Biochemist: The target is a DEAD/DEAH box helicase family protein from Gammaproteobacteria.

Target sequence: DEVGLGKTIEAGLVIHRQLLSGRANRVLILVPENLQHQWLVEMRRRFNLHVALFDAERFIESDASNPFEDTQLALVSLEWLGEDEKAQDALFAAGWDLLVVDEAHHL

Starting nanobody: QVQLQESGGGLVQPGGSLRLSCAASGSIFIIILMGWYRQTPGNQRELVATIIIGDITNYADSLKGRFTISRENAENTVYLQMNSLKPEDTAIYYCKYIGARRGIPFRIYWGQGTQVTVSS

Predicted structure:
């Protein structure tokens, strides 16, 4: 179980380093739905990173034309991304300096 | 530059089957999502099926059980198997990829579309 947390911690170190160095300003985190809470907690607890969790309700309730453009650190479930074309278009139109994907890619 | 090439559309009788394919050309890249969408004249484009990284699939509720999305990693190819076709499935079908190359921001790529016509 600590091994799974280690990968999240390793990703958090990379995110934190890139933000501090100025190499990345806007970070998108894509994870399976069942790992969203773990990522949110670990990013806040270990790195004091305030990650905005996006779901359908938050996306619909936003007054902005592209709610992702107002967010520096976004966390989105892979499942929701696959379901919602408007979210797909808005998410990737917003522009991101660093992408972190749990399942296929860890920095 | 990445280009998407669709194939497999055409005219088919009700109850028939078609298999659409879409291949991406260009440099190897990380693909987050591959999907199929369709549009009839005068209507908004609608999601048919998507397959995302980790082989998570999603389908429009009305098409569940009749359509199957799959992919071929070696050739960056996505397929849509369409069975039990009905006249209301007549539309232009578009493939969509979302992907990136090392060091290049993610982009959305669309194919030019392939016509599927279901009529007796």

Structural biologist: The structures and the shifts in binding are all computed predictions, unconfirmed by measurement.

Biochemist: Numbering sequentially along each chain, the first step gives the binder alanine in place of Leu33 and leucine in place of Asn58. What happens?

Structural biologist: Leu33, in CDR1, rests on target Gln88, and Asn58, in CDR2, on target Gly82 and Glu83. The variant is predicted to bind worse, so the starting design remains the parent, the best so far. No reliable pose emerges to show which substitution is responsible.

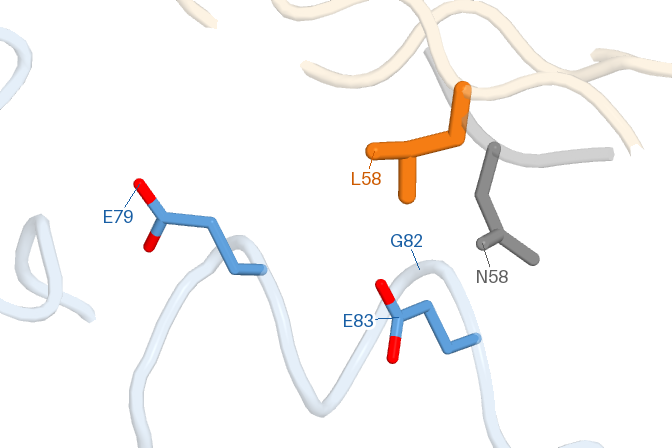
Leucine in place of Asn58 near target Gly82 and Glu83, with the old side chain gray, the new orange and the target blue. The close-ups each come from a single predicted structure, whose polar contacts are dashed; the text follows the consensus of the predictions, so the two can differ.

Biochemist: What about tyrosine in place of Lys96 and phenylalanine in place of Ile108, both in CDR3?

Structural biologist: Lys96 hydrogen-bonds to target Gln88 and forms a salt bridge with Asp89, while Ile108 touches target Asp89 and Phe92. Predicted binding is worse. The new geometry is uncertain, but tyrosine has no positive charge to pair with the aspartate, which may contribute.

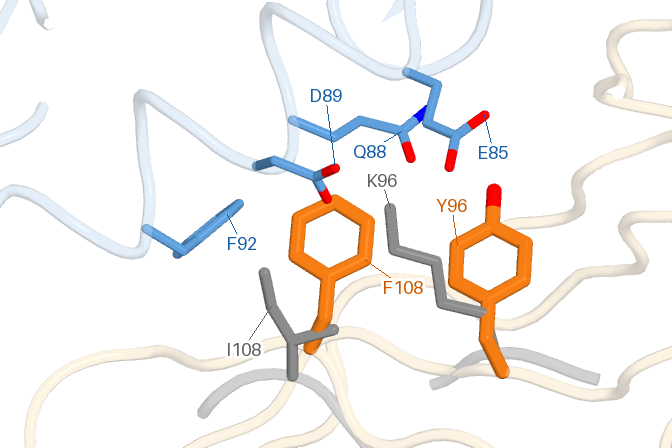
Tyr96 and Phe108, overlaid on the parent's pose, near target Gln88, Asp89 and Phe92.

Biochemist: And threonine in place of Ile98 alone?

Structural biologist: This CDR3 residue lies against Phe92 on a target helix. The variant is predicted to bind worse. It cannot be placed confidently, though a smaller, polar side chain probably suits the aromatic ring less well.

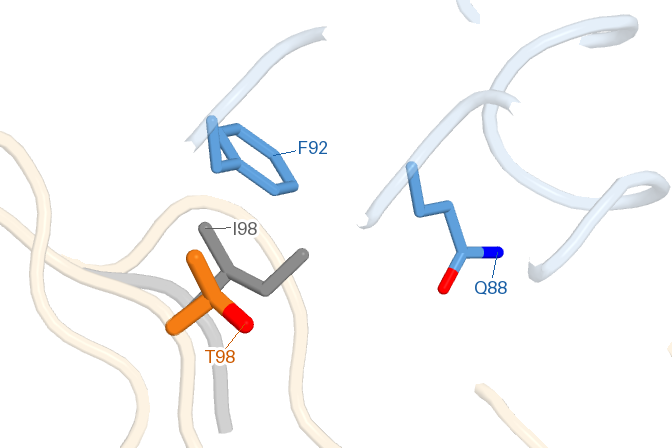
Threonine in place of Ile98, near target Gln88 and Phe92.

Biochemist: How does phenylalanine in place of Ile56 fare?

Structural biologist: Ile56, in CDR2, contacts target Glu79. Predicted binding is about the same, and the parent stays. The ring also reaches target Pro32 and Leu78, without evident benefit.

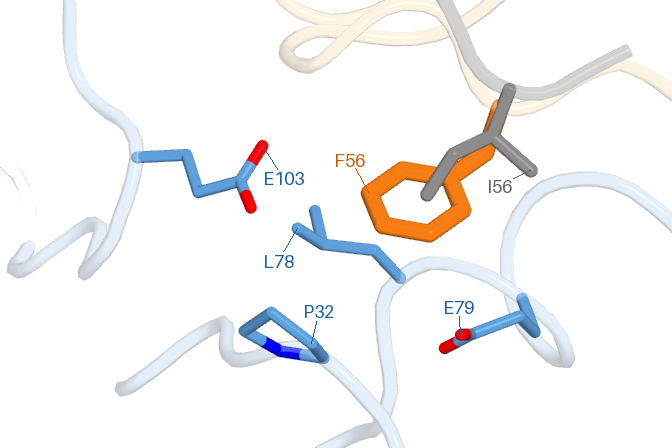
Phenylalanine in place of Ile56, near target Pro32, Leu78 and Glu79.

Biochemist: Next come tyrosine in place of Ile32, leucine in place of Asn58 and tryptophan in place of Ile98.

Structural biologist: Ile32, in CDR1, meets Leu30 and Leu99 on the target's strands. Asn58 touches target Gly82 and Glu83, and Ile98 target Phe92. The prediction is worse binding, with no dependable pose. The large rings may crowd the interface, but their effect isn't isolated.

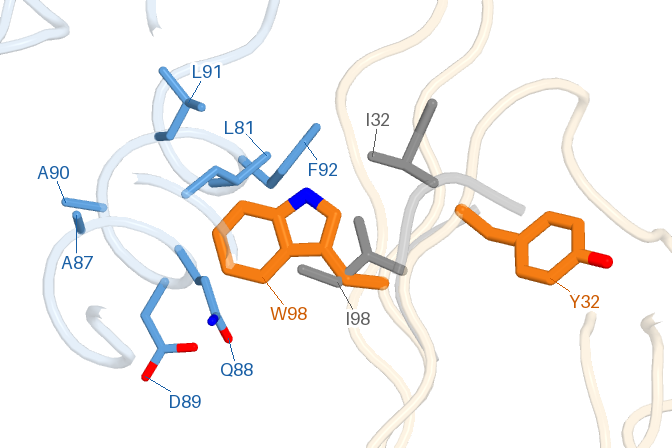
Tyr32 and Trp98, overlaid on the parent's pose, near target Leu81, Gln88 and Phe92.

Biochemist: What of threonine in place of Ile98, tryptophan in place of Phe106 and glycine in place of Ile108?

Structural biologist: These CDR3 residues gather around target Phe92, with Phe106 also reaching target Leu99. This combination is predicted to bind worse. Its contacts are unresolved, and since the threonine is unfavorable alone, the others are hard to judge.

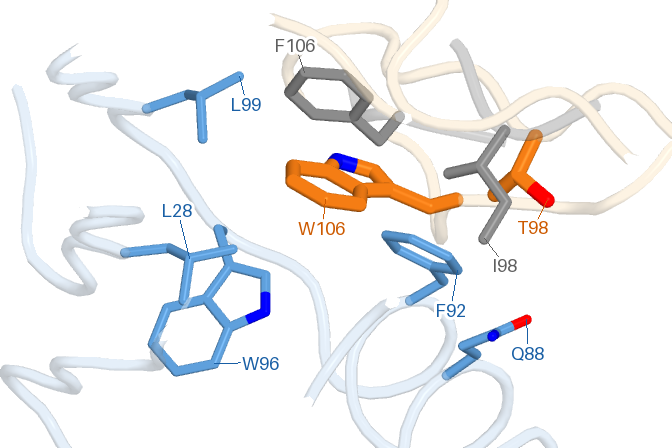
Binder Thr98 and Trp106 near target Phe92, Trp96 and Leu99.

Biochemist: And serine in place of Thr50, phenylalanine in place of Ile52 and tyrosine in place of Asn58, all in CDR2?

Structural biologist: Thr50 hydrogen-bonds to the backbone of target Gly82, Ile52 touches target Leu78, and Asn58 lies over target Gly82 and Glu83. Modelled binding is worse. With no trustworthy pose, crowding by the new rings is only a guess.

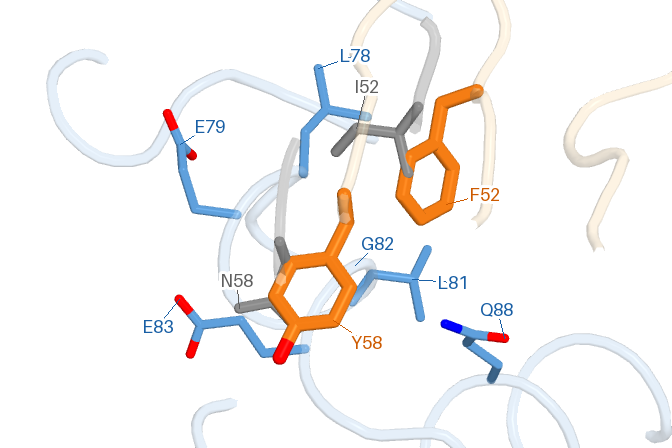
Binder Phe52 and Tyr58 near target Leu78, Gly82 and Glu83.

Biochemist: What does serine in place of Leu33 do?

Structural biologist: Leu33 leans on target Gln88, and the serine variant is predicted to bind worse. Its placement is unclear, but leucine's nonpolar bulk seems useful even beside glutamine, whose side chain has a hydrocarbon stem.

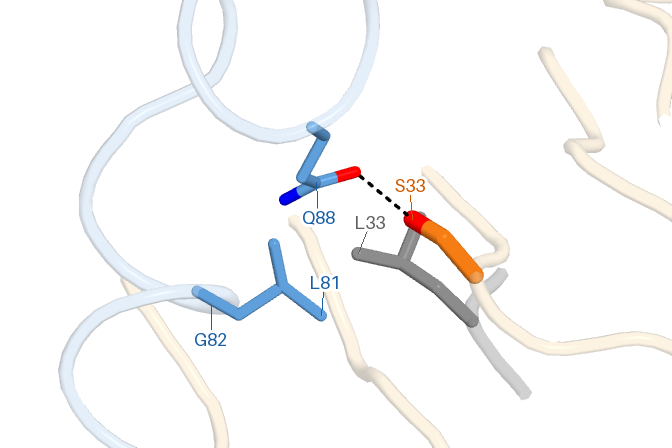
Serine in place of Leu33, near target Leu81 and Gln88.

Biochemist: And leucine in place of Ile52?

Structural biologist: Ile52 sits against target Leu78. Predicted binding hardly changes, so the parent is kept. Leucine retains that contact and adds target Leu81 and Gly82, suggesting that either aliphatic shape fits.

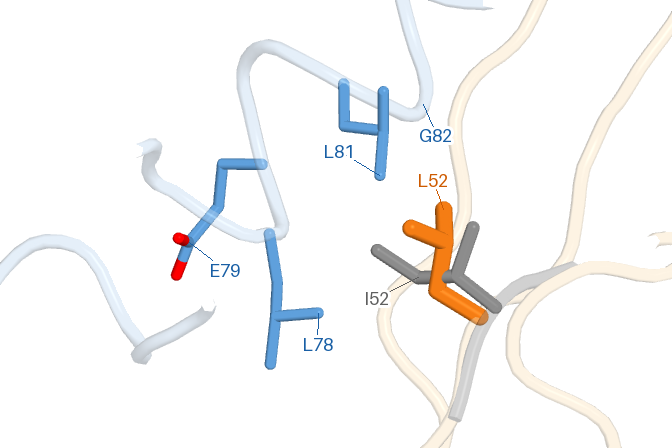
Leucine in place of Ile52, near target Leu78, Leu81 and Gly82.

Biochemist: How about valine in place of Ile98?

Structural biologist: Ile98's partner is target Phe92. Valine is predicted to bind worse, and gives no convincing pose. It is still hydrophobic but one carbon shorter, so reach probably matters here.

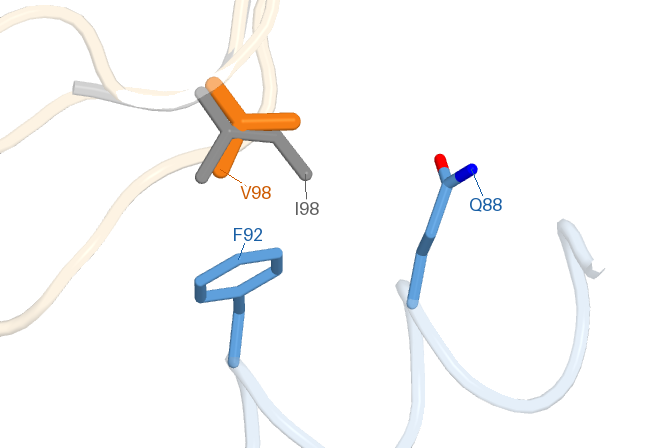
Valine in place of Ile98, near target Gln88 and Phe92.

Biochemist: Now glycine in place of both Leu33 and Lys96?

Structural biologist: Both contact target Gln88, and Lys96 pairs with target Asp89. Binding is expected to be worse. The arrangement is uncertain, but glycine supplies neither bulk nor charge and may loosen the backbone.

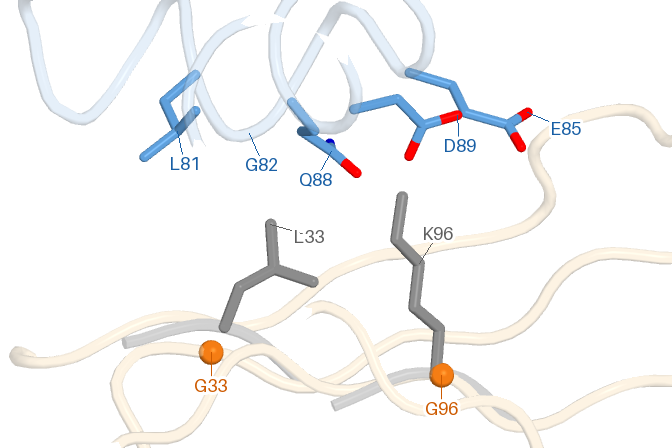
Gly33 and Gly96, overlaid on the parent's pose, near target Gln88 and Asp89.

Biochemist: What about serine in place of both Asn58 and Phe106?

Structural biologist: Asn58 touches target Gly82 and Glu83, and Phe106 target Phe92 and Leu99. This variant is predicted to bind better and becomes the parent. Ser58 keeps target Glu83, Ser106 keeps target Phe92, and binder Ile32 now reaches that ring too. Smaller side chains may let the surfaces settle together, though neither substitution can be credited alone.

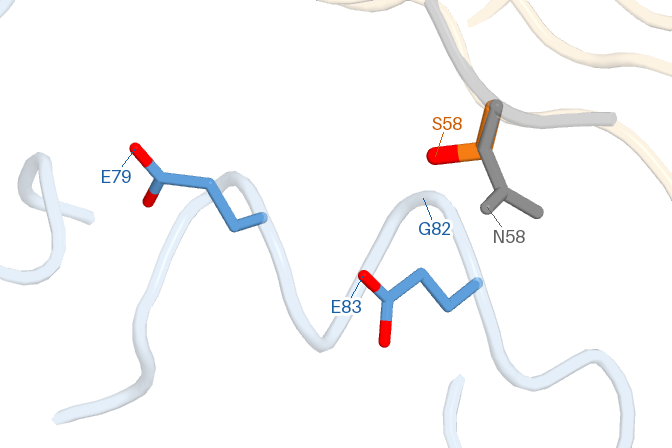
Serine in place of Asn58, near target Gly82 and Glu83.

Biochemist: Then proline in place of Leu33, with serine in place of both Ile56 and Ile98?

Structural biologist: In this parent, Leu33 meets target Gln88, Ile56 target Leu78 and Glu79, and Ile98 target Gln88 and Phe92. Predicted binding is far worse, without a credible pose. Losing so much nonpolar surface is a likely cause, and proline may also distort CDR1.

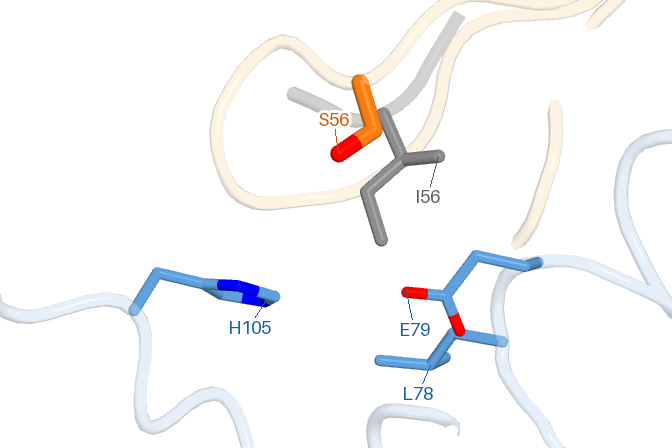
Ser56, overlaid on the parent's pose, near target Leu78 and Glu79.

Biochemist: And asparagine in place of Thr50, threonine in place of Ile56 and valine in place of Ile98?

Structural biologist: Thr50 bonds to the target's Gly82 backbone, Ile56 covers target Leu78 and Glu79, and Ile98 target Gln88 and Phe92. The variant is predicted to bind far worse and cannot be positioned reliably. Val98 is unfavorable alone in the starting design, and the CDR2 substitutions may add to the cost.

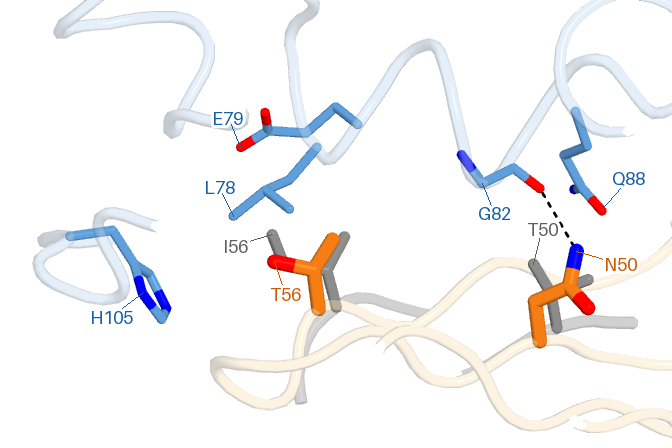
Binder Asn50 and Thr56 near target Leu78, Glu79 and Gly82.

Biochemist: What follows from valine in place of Ile52, Ile56 and Ile104?

Structural biologist: Ile52 touches target Leu78 and Leu81, and Ile56 target Leu78 and Glu79, while Ile104 in CDR3 has no consistent partner. The prediction is better binding, and all three valines carry forward. Val52 keeps only Leu78, Val56 keeps its partners, and Val104 remains unengaged. These contacts don't explain the gain.

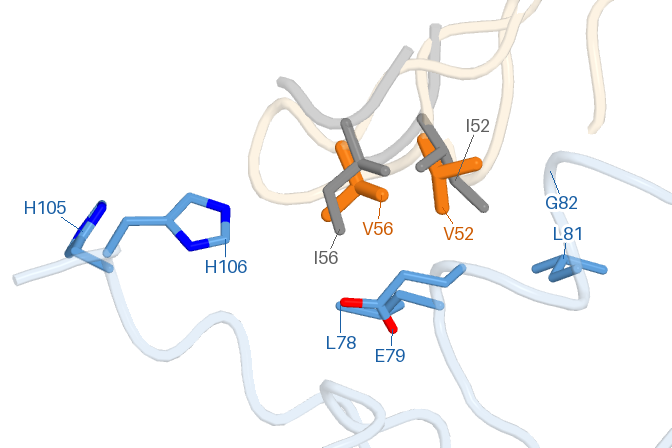
Binder Val52 and Val56 near target Leu78, Glu79 and Leu81.

Biochemist: And proline in place of Ile108?

Structural biologist: Ile108 rests on target Asp89 and Phe92. The proline variant is predicted to bind better, making it the parent. Pro108 only grazes those residues, but binder Gly103 gains a backbone-to-backbone hydrogen bond with target Leu99, and Ser58 reaches target Gly82. Binder Pro105 settles on target Phe92 as Ile32 and Ser106 leave it. Proline restricts the backbone, so it may favor a CDR3 shape that fits the target's strand.

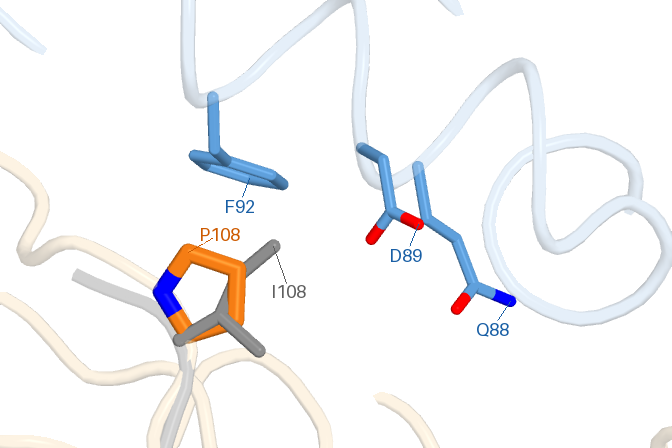
Proline in place of Ile108, near target Asp89 and Phe92.

Biochemist: What about threonine in place of Ile98, valine in place of Ala100 and phenylalanine in place of Ser106?

Structural biologist: Ile98 presses on target Phe92, which Ser106 merely brushes, and Ala100 skims target Leu99. Modelled binding is far worse. The new residues make similar contacts, and binder Ile32 regains Phe92, so contacts don't account for the drop. It does fit threonine's earlier cost at 98.

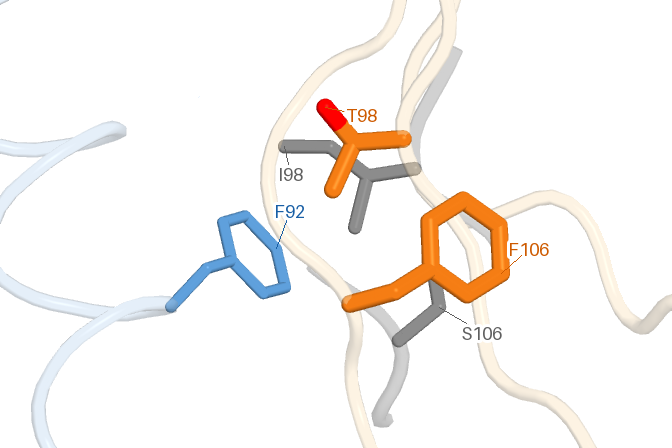
Binder Thr98 and Phe106 near target Phe92.

Biochemist: And tyrosine in place of Arg101 with asparagine in place of Arg102?

Structural biologist: Neither CDR3 arginine holds a lasting contact with the target. Predicted binding is about level, and the parent stands. The replacements are equally unengaged, which probably explains it.

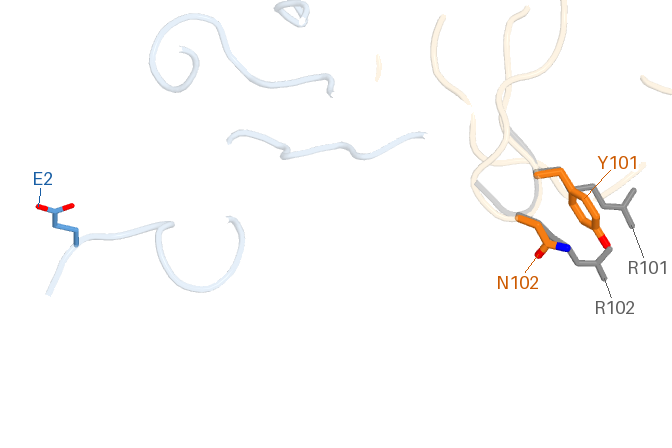
Binder Tyr101 and Asn102, with target Glu2.

Biochemist: How about threonine in place of Ile98 with arginine in place of Pro105?

Structural biologist: Both touch target Phe92, and Pro105 also meets target Trp96. The variant is predicted to bind worse and is dropped. Thr98 still touches Phe92. Arg105 forms a salt bridge with target Glu69, contacts Ala93 and Ala94, and hydrogen-bonds to the Ala93 backbone. Binder Ile32 gains target Phe92, and Arg102 gains target Asp97 and the Arg23 backbone. However, binder Tyr37 loses its hydrogen bond to target Gln88, while Ile53 and Ser58 lose target Glu103 and Glu83, respectively. The threonine could explain the decline, so arginine's own effect is unknown.

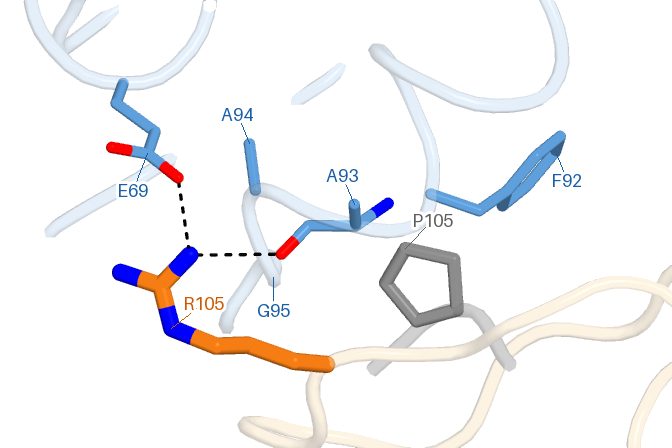
Arginine in place of Pro105 near target Glu69, Phe92 and Ala93, with the parent overlaid on the new pose.

Biochemist: Which design is best overall?

Structural biologist: The one carrying Val52, Val56, Ser58, Val104, Ser106 and Pro108. It is predicted to bind far better than the start, with moderate confidence in its modelled interface.

Final sequence: QVQLQESGGGLVQPGGSLRLSCAASGSIFIIILMGWYRQTPGNQRELVATIVIGDVTSYADSLKGRFTISRENAENTVYLQMNSLKPEDTAIYYCKYIGARRGVPSRPYWGQGTQVTVSS

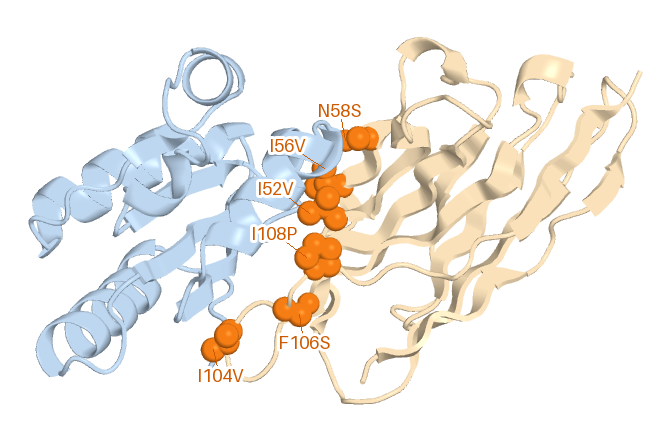
The final complex, with the target pale blue, the binder pale orange and the side chains that differ from the start as orange spheres.

Biochemist: So what does this target want from a binder?

Structural biologist: The predictions favor nonpolar cover for target Phe92, from binder Ile98 and Pro105, and for target Leu81 and Gln88, from Leu33. They favor proline at 108, probably for a loop shape that lets Gly103 bond to target Leu99. In CDR2, compact residues do well in combination: valines at 52 and 56 against target Leu78, and serine at 58 beside target Gly82 and Glu83. Binder Ile32 and Ile53 cover target Leu99 and Val101.

The model also pairs positive charges with the target's acids, binder Lys96 with Asp89 and framework Arg45 with Glu85. Binder Tyr37, Thr50 and Gly54 hydrogen-bond to target Gln88, Gly82 and Glu103, respectively, though no step isolates these polar contacts.

The predictions disfavor shortening Ile98 or Leu33, as well as the combinations that remove Lys96 or add several aromatic rings to the interface. Extra contacts alone do not reliably improve predicted binding.